Nanobody substitutions against a DUF86 domain-containing protein

A helix methionine, touched by phenylalanines from two different loops of the starting nanobody, is the landmark of this site on a DUF86 domain-containing protein from Bacteroidota. Around it lie aliphatic side chains, several acidic residues and a loop with exposed backbone.

Target sequence: MKKSERTYIHFIEDIVESISKILNYTNSYNFDDFKNDDKTVDAVIRNLEIIGEASNKIPINIREKYSSVPWDEMYRMRNKAIHEYFGVDYEIVWDIVSNYLPENLSQIKDILEIES

Starting nanobody: EVQLQASGGGFVQPGGSLRLSCAASGYTSSIDAIGWFRQAPGKEREFVSAILVGFGGSTYYADSVKGRFTISRDNSKNTVYLQMNSLRAEDTATYYCAPNFDLFYIYQEEAYDYWGQGTQVTVSS

Computed backbone of the complex, before any changes:
């Protein structure tokens, strides 16, 4: 593998770190705990945006090599709109955190192990 | 430019059913969801239902329609359906569909754009 192709490893590390933070922040939470904790909600949203931005910076050849990873869904997490005065949809954020991120973490950690 | 066309409205008796269609045309690759809203005369447009493009096509509903309305998507036809059962007079409204561009604000009208013309649903005895 060419040396220039390894610069993307930093984006993979960013994804792992951000997912790990989210899962740590929401550890032992149920939905009611989550939606009533504005600081945790804000921190989760920020880290989802980091995941989305980092996933978009991974080269297309790497995304194709690991096509079982839902790269498009991760990119959608970047949350491009700033409607901060209308409140986020806690239900959809919680669905992502509880139903998708744990498997995403496993998938991305496997990539990091292989590529580093 | 994305365009969504709502159709299938009409007159129906209370307790009846209708199926609305939302056909998409144009560029759709950047949308996060397709949503249905409704507006009765003199009222603000309110969320009805949405279906995500990704995440297994997860569906969301306003409390007032849960258990009566079902949203679905035909991926091969780029068409979203809203099956409305057990209709009530309070469901009378113009129904609109629109694309969502901000995944985390799926209930918020402001996260939707390219509003087309709606289709009228009238529930009356």
């Amino acid at each position: 593998m060419k040396k220039s192709e390894r610069t993307y490893i930093h984006f993979i590390e960013d994804i792992v770190e951000s997912i790990s933070k989210i899962l740590n922040y929401t550890n032992s939470y149920n939905f009611d705990d989550f939606k009533n904790d504005d600081k945790t909600v804000d921190a989760v949203i920020r880290n989802l945006e980091i995941i989305g931005e980092a996933s978009n910076k991974i080269p297309i050849n790497i995304r194709e090599k690991y096509s079982s990873v839902p790269w498009d869904e991760m990119y959608r997490m970047r949350n491009k709109a700033i409607h901060e005065y209308f409140g986020v949809d806690y239900e959809i954020v919680w669905d992502i955190v509880s139903n998708y991120l744990p498997e995403n973490l496993s998938q991305i950690k496997d990539i990091l192990e292989i590529e580093s | 430019e994305v365009q969504l066309q709502a159709s299938g409205g009409g007159f129906v008796q209370p307790g009846g059913s209708l199926r609305l269609s939302c056909a998409a045309s144009g560029y759709t690759s950047s949308i996060d969801a397709i949503g249905w809203f409704r507006q009765a005369p003199g009222k603000e447009r309110e969320f009805v239902s949405a279906i995500l493009v990704g995440f297994g096509g997860s569906t969301y509903y306003a409390d007032s329609v849960k258990g009566r309305f079902t949203i679905s998507r035909d991926n091969s036809k780029n068409t979203v359906y809203l099956q409305m059962n057990s209709l009530r007079a309070e469901d009378t409204a113009t129904y609109y569909c629109a694309p969502n561009f901000d995944l985390f604000y799926i209930y918020q009208e402001e996260a939707y754009d390219y509003w087309g013309q709606g289709t009228q649903v009238t529930v009356s005895s």

Every structure and outcome here reflects a prediction model's judgment, with nothing measured in the lab. Numbering is sequential along each chain, not an antibody scheme. Substituted residues always belong to the binder, and the partners they touch belong to the target.

The first candidate is L103F in CDR3, where leucine rests against target R76, I92 and I96. It ranks about level with the start, so leucine stays. The ring keeps I92 and I96 and trades R76 for M77 and K80, while binder F55 loses M77. Gains and losses probably cancel.

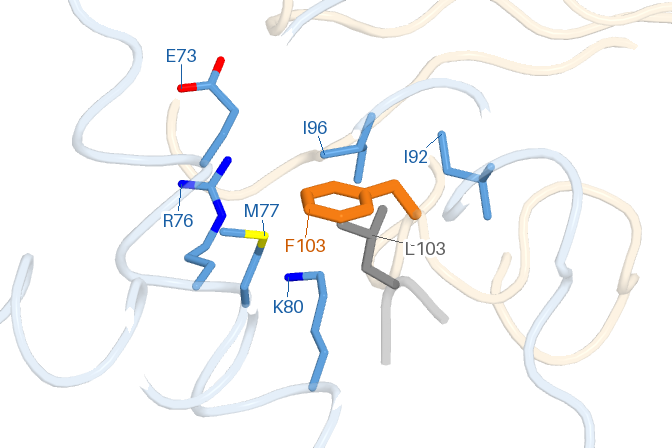
L103F near target M77, K80, I92 and I96, with the old side chain gray, the new one orange and target residues blue. Dashes in these pictures mark polar contacts in a single prediction; only those that persist from model to model count as bonds in the text.

D102E lengthens a CDR3 aspartate that lies against target H83. This candidate ranks higher and becomes the best design so far. Glutamate keeps that contact and adds a hydrogen bond to H83, likely because the extra methylene brings its carboxylate within reach.

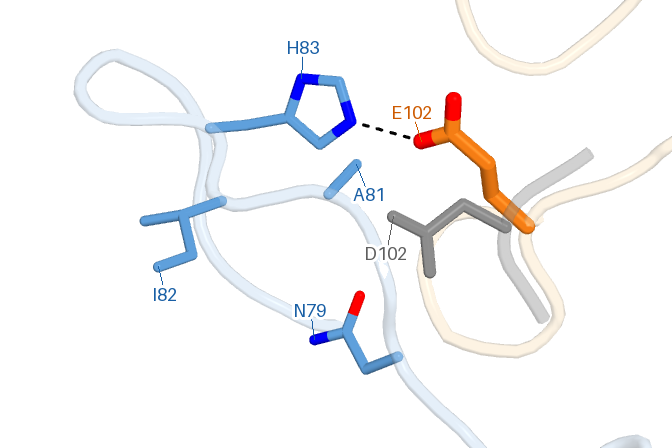
D102E beside target N79, A81, I82 and H83.

Next come F55V, F104M, Y105L and I106Y together. F55 in CDR2 covers target E73, R76, M77, I96 and Y100. In CDR3, F104 meets L48, M77, V88 and V93, Y105 lies along H83, F86, G87 and V88, and I106 touches I92. Predicted affinity is far lower, and no reliable pose emerges. Removing three aromatic rings plausibly costs too much packing, though no single substitution can be blamed.

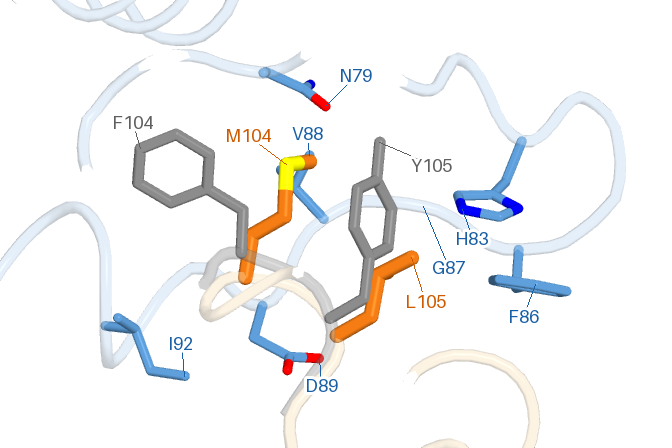
F104M and Y105L laid onto the earlier design's pose, near target H83, F86, V88 and D89.

F104Y adds a hydroxyl to the ring that sits among target L48, M77, V88 and V93, at a position that pairs backbone to backbone with D89. The result is superior by the score and is carried forward. Tyrosine keeps the D89 pairing and hydrogen bonds to the backbone of M77, leaving L48 while reaching N79, I92 and I96. The pocket seems to suit a ring whose polar tip can satisfy a backbone group.

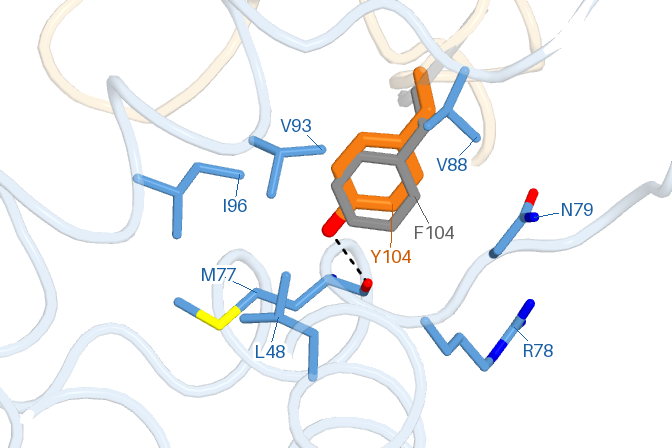
F104Y among target L48, M77, N79, V88, V93 and I96.

Another candidate combines F101M, L103Y, Y105N and Y107H in CDR3. The F101 backbone bonds to target K80, L103 touches R76 and I92, Y105 lines the target loop and bonds to the A81 backbone, and Y107 engages D89 and E91. It ranks far worse, with no dependable placement. Losing the broad Y105 ring is one possible cause among several.

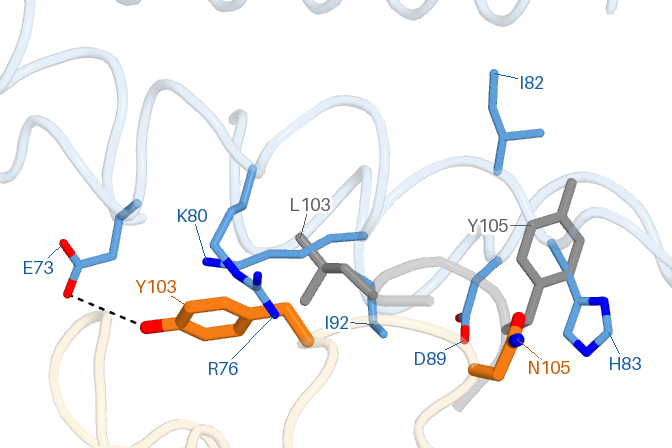
Y105N and L103Y with target R76, K80, H83, D89 and I92.

G54T gives a side chain to a CDR2 glycine that only grazes target E73. The design ranks lower. Threonine does settle against E73, but CDR1 loses the I31 backbone bond to target R76 and the D32 salt bridge to target K80. A branched residue here may nudge the neighboring loops, at a cost that new CDR3 contacts do not repay.

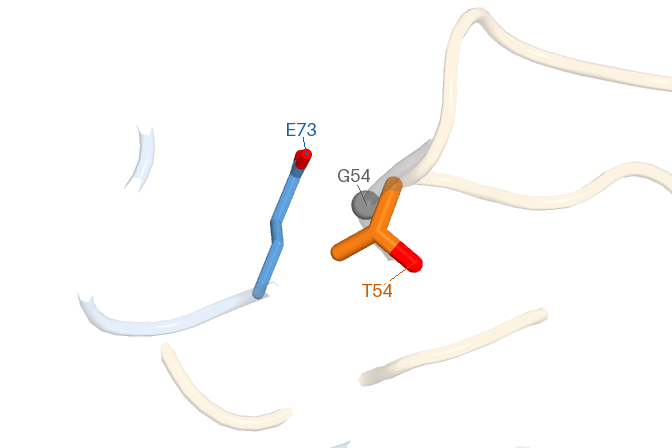
G54T next to target E73.

D32E, F55W, E102Y and L103S arrive as a set. D32 forms salt bridges with target R76 and K80, F55 covers the patch around M77, E102 bonds to H83, and L103 meets R76 and I92. By the score this is far inferior, and its pose is uncertain. Crowding at binder position 55 or lost hydrophobic contact at 103 could contribute, but the effects cannot be separated.

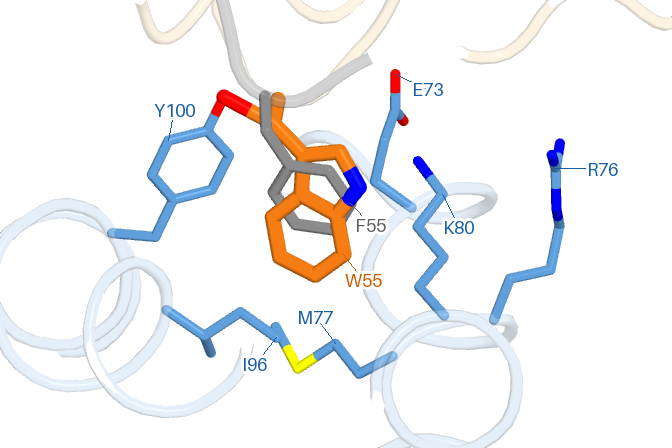
F55W with target E73, R76, M77, I96 and Y100.

The next set is S30D, S58H, Y104R and Q108D. S30 brushes target K80, S58 hydrogen bonds to D95 and Y100, Y104 fills the pocket by M77, and Q108 leans on F86. The candidate ranks far lower and cannot be placed with confidence. Arginine in a largely nonpolar pocket is a reasonable suspect, as is the loss of the serine's hydroxyl.

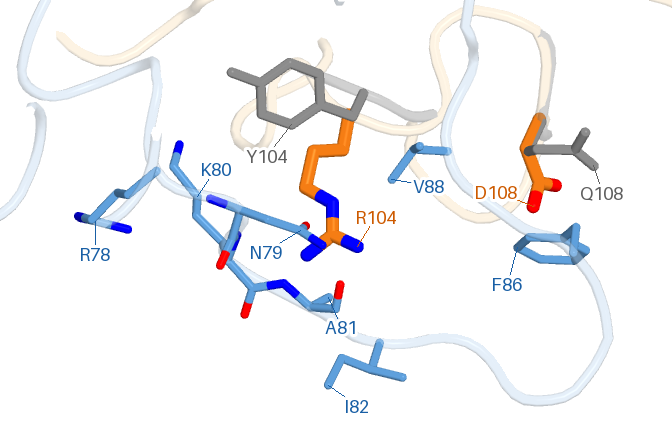
Y104R and Q108D laid onto the earlier design's pose, near target N79, A81, F86 and V88.

I106V trims a CDR3 residue that touches target I92 and bonds through its backbone to D89. Predicted affinity is lower. Valine retains both interactions, yet binder L103 and Y104 lose touch with I92. The extra carbon of isoleucine may help organize the whole cluster around that residue.

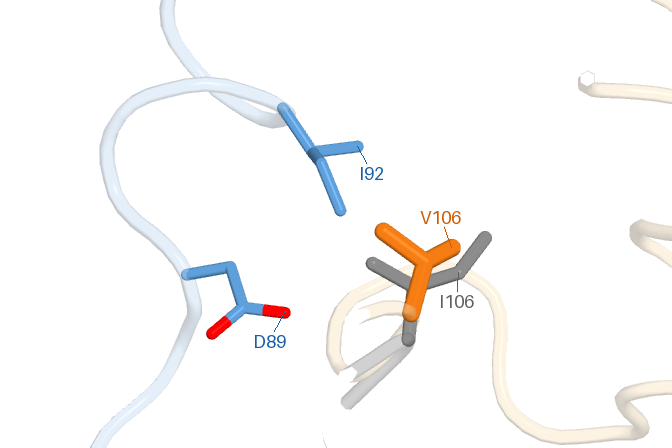
I106V beside target D89 and I92.

G56W replaces a CDR2 glycine in faint contact with target E73 and Y100. It ranks far worse, leaving no trustworthy pose to inspect. There may be no room for an indole, or the loop may need glycine's backbone freedom.

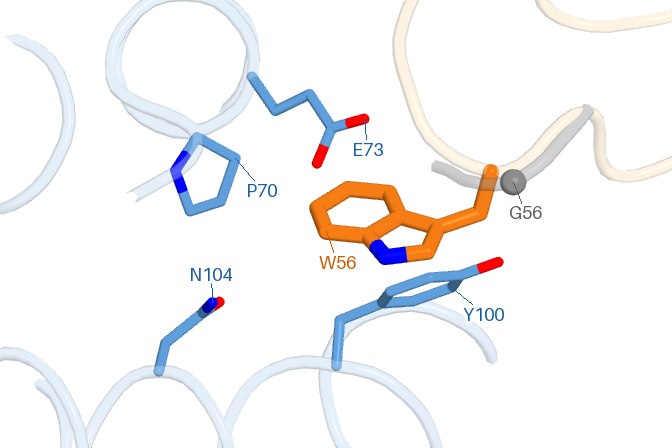
G56W laid onto the earlier design's pose, near target P70, E73, Y100 and N104.

G56Y puts a different aromatic on the same glycine beside target E73 and Y100. This too is far inferior by the score, with an unresolved pose. Both results fit a cramped or conformationally demanding position, although they say nothing about small replacements.

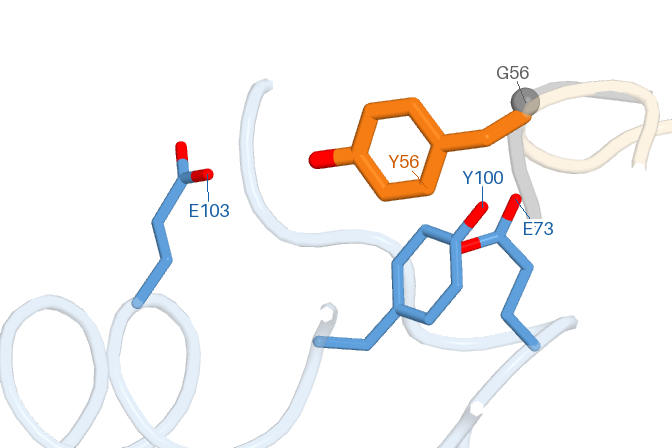
G56Y laid onto the earlier design's pose, near target E73, Y100 and E103.

S58N alters the CDR2 serine that hydrogen bonds to target D95 and Y100. Predicted affinity is much lower, and no convincing complex appears. Asparagine can also form hydrogen bonds, so the likely requirement is the short reach and geometry of serine's hydroxyl.

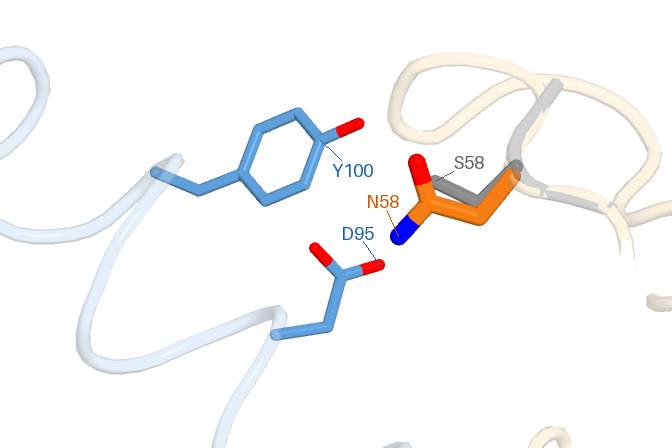
S58N laid onto the earlier design's pose, with target D95 and Y100.

S30E, D32A, N100S and Y107R span CDR1 and CDR3. S30 skims target K80, D32 pairs with R76 and K80, binder N100 has no steady partner, and Y107 contacts D89 and bonds to E91. The candidate ranks better, and all four substitutions enter the best design so far. R107 makes salt bridges with target D89 and E91, while E30 and A32 hardly reach R76 and S100 still has no stable contact. The D32 salt bridges are gone, but the backbone of binder V53 now bonds to R76. Matching arginine to the acidic pair is the most natural explanation, though no variant isolates it.

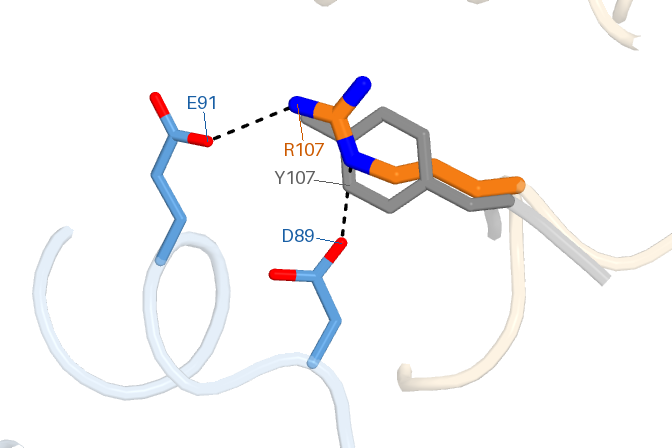
Y107R with target D89 and E91.

S29D, E30T, L103I and Y104E follow. The S29 backbone bonds to target R76, which E30 only brushes, while L103 touches I92 and I96, and Y104 sits among M77, V88, V93 and their neighbors. This ranks far lower, without a credible pose. Burying a carboxylate in place of the ring would probably be costly, but the other substitutions may share the blame.

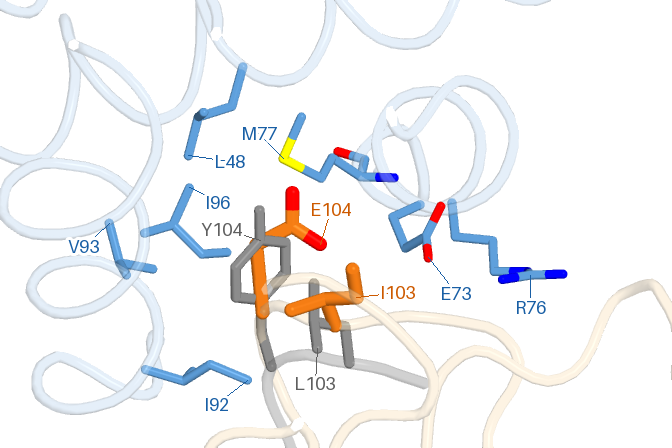
Y104E and L103I with target L48, M77, I92, V93 and I96.

L103Q on its own changes the leucine lying against target I92 and I96. The design is far inferior by the score, and its placement is unreliable. Since phenylalanine is tolerated here in the starting design, nonpolar character appears to matter more than exact shape.

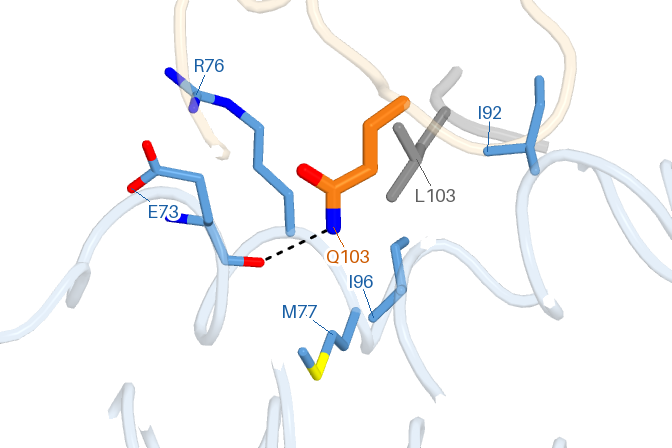
L103Q near target R76, M77, I92 and I96.

Y105P replaces a tyrosine that bonds to target N79 and the A81 backbone while covering H83, F86, G87 and V88. It ranks much worse and yields no firm pose. Proline lacks the aromatic ring and hydroxyl, and it may also distort the backbone beside binder Y104.

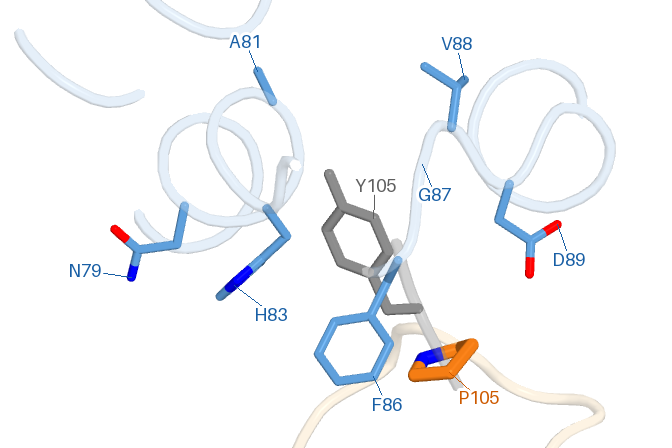
Y105P with target N79, A81, H83, F86, G87 and V88.

The best design overall carries S30E, D32A, N100S, D102E, F104Y and Y107R. It ranks far higher than the start, and its interface is predicted with confidence.

Final nanobody: EVQLQASGGGFVQPGGSLRLSCAASGYTSEIAAIGWFRQAPGKEREFVSAILVGFGGSTYYADSVKGRFTISRDNSKNTVYLQMNSLRAEDTATYYCAPSFELYYIRQEEAYDYWGQGTQVTVSS

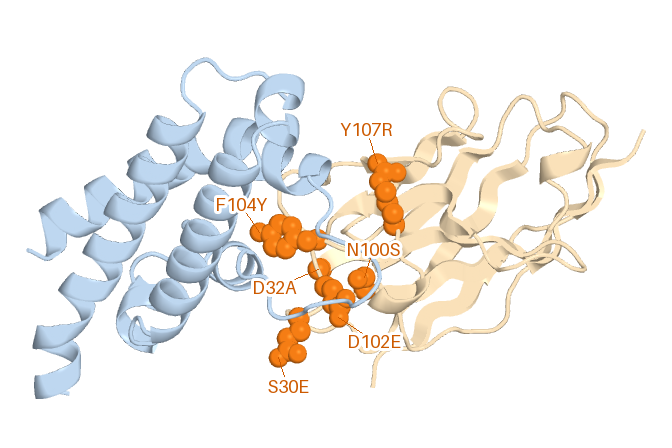
The final complex, with the target pale blue, the binder pale orange and side chains that differ from the start as orange spheres.

For this target, the predictions favor a CDR3 that combines hydrophobic packing with well-placed hydrogen bonds. Tyrosine at 104 fills the pocket by target M77 and bonds to its backbone, and tyrosine at 105 covers the adjacent loop. A nonpolar side chain at 103 and isoleucine at 106 gather around target I92. At the edges, glutamate at 102 reaches target H83, and arginine at 107 complements D89 and E91, although its support comes only from a combined change.

In CDR2, the favored design keeps phenylalanine at 55 against the target helices, serine at 58 bonded to target D95 and Y100, and glycines at 54 and 56. The predictions argue against threonine at 54, large rings at 56, an amide at 58 or 103, proline at 105 and trimming 106 to valine. Charged residues at 104 also look worth avoiding, with the caveat that they appear only alongside other substitutions.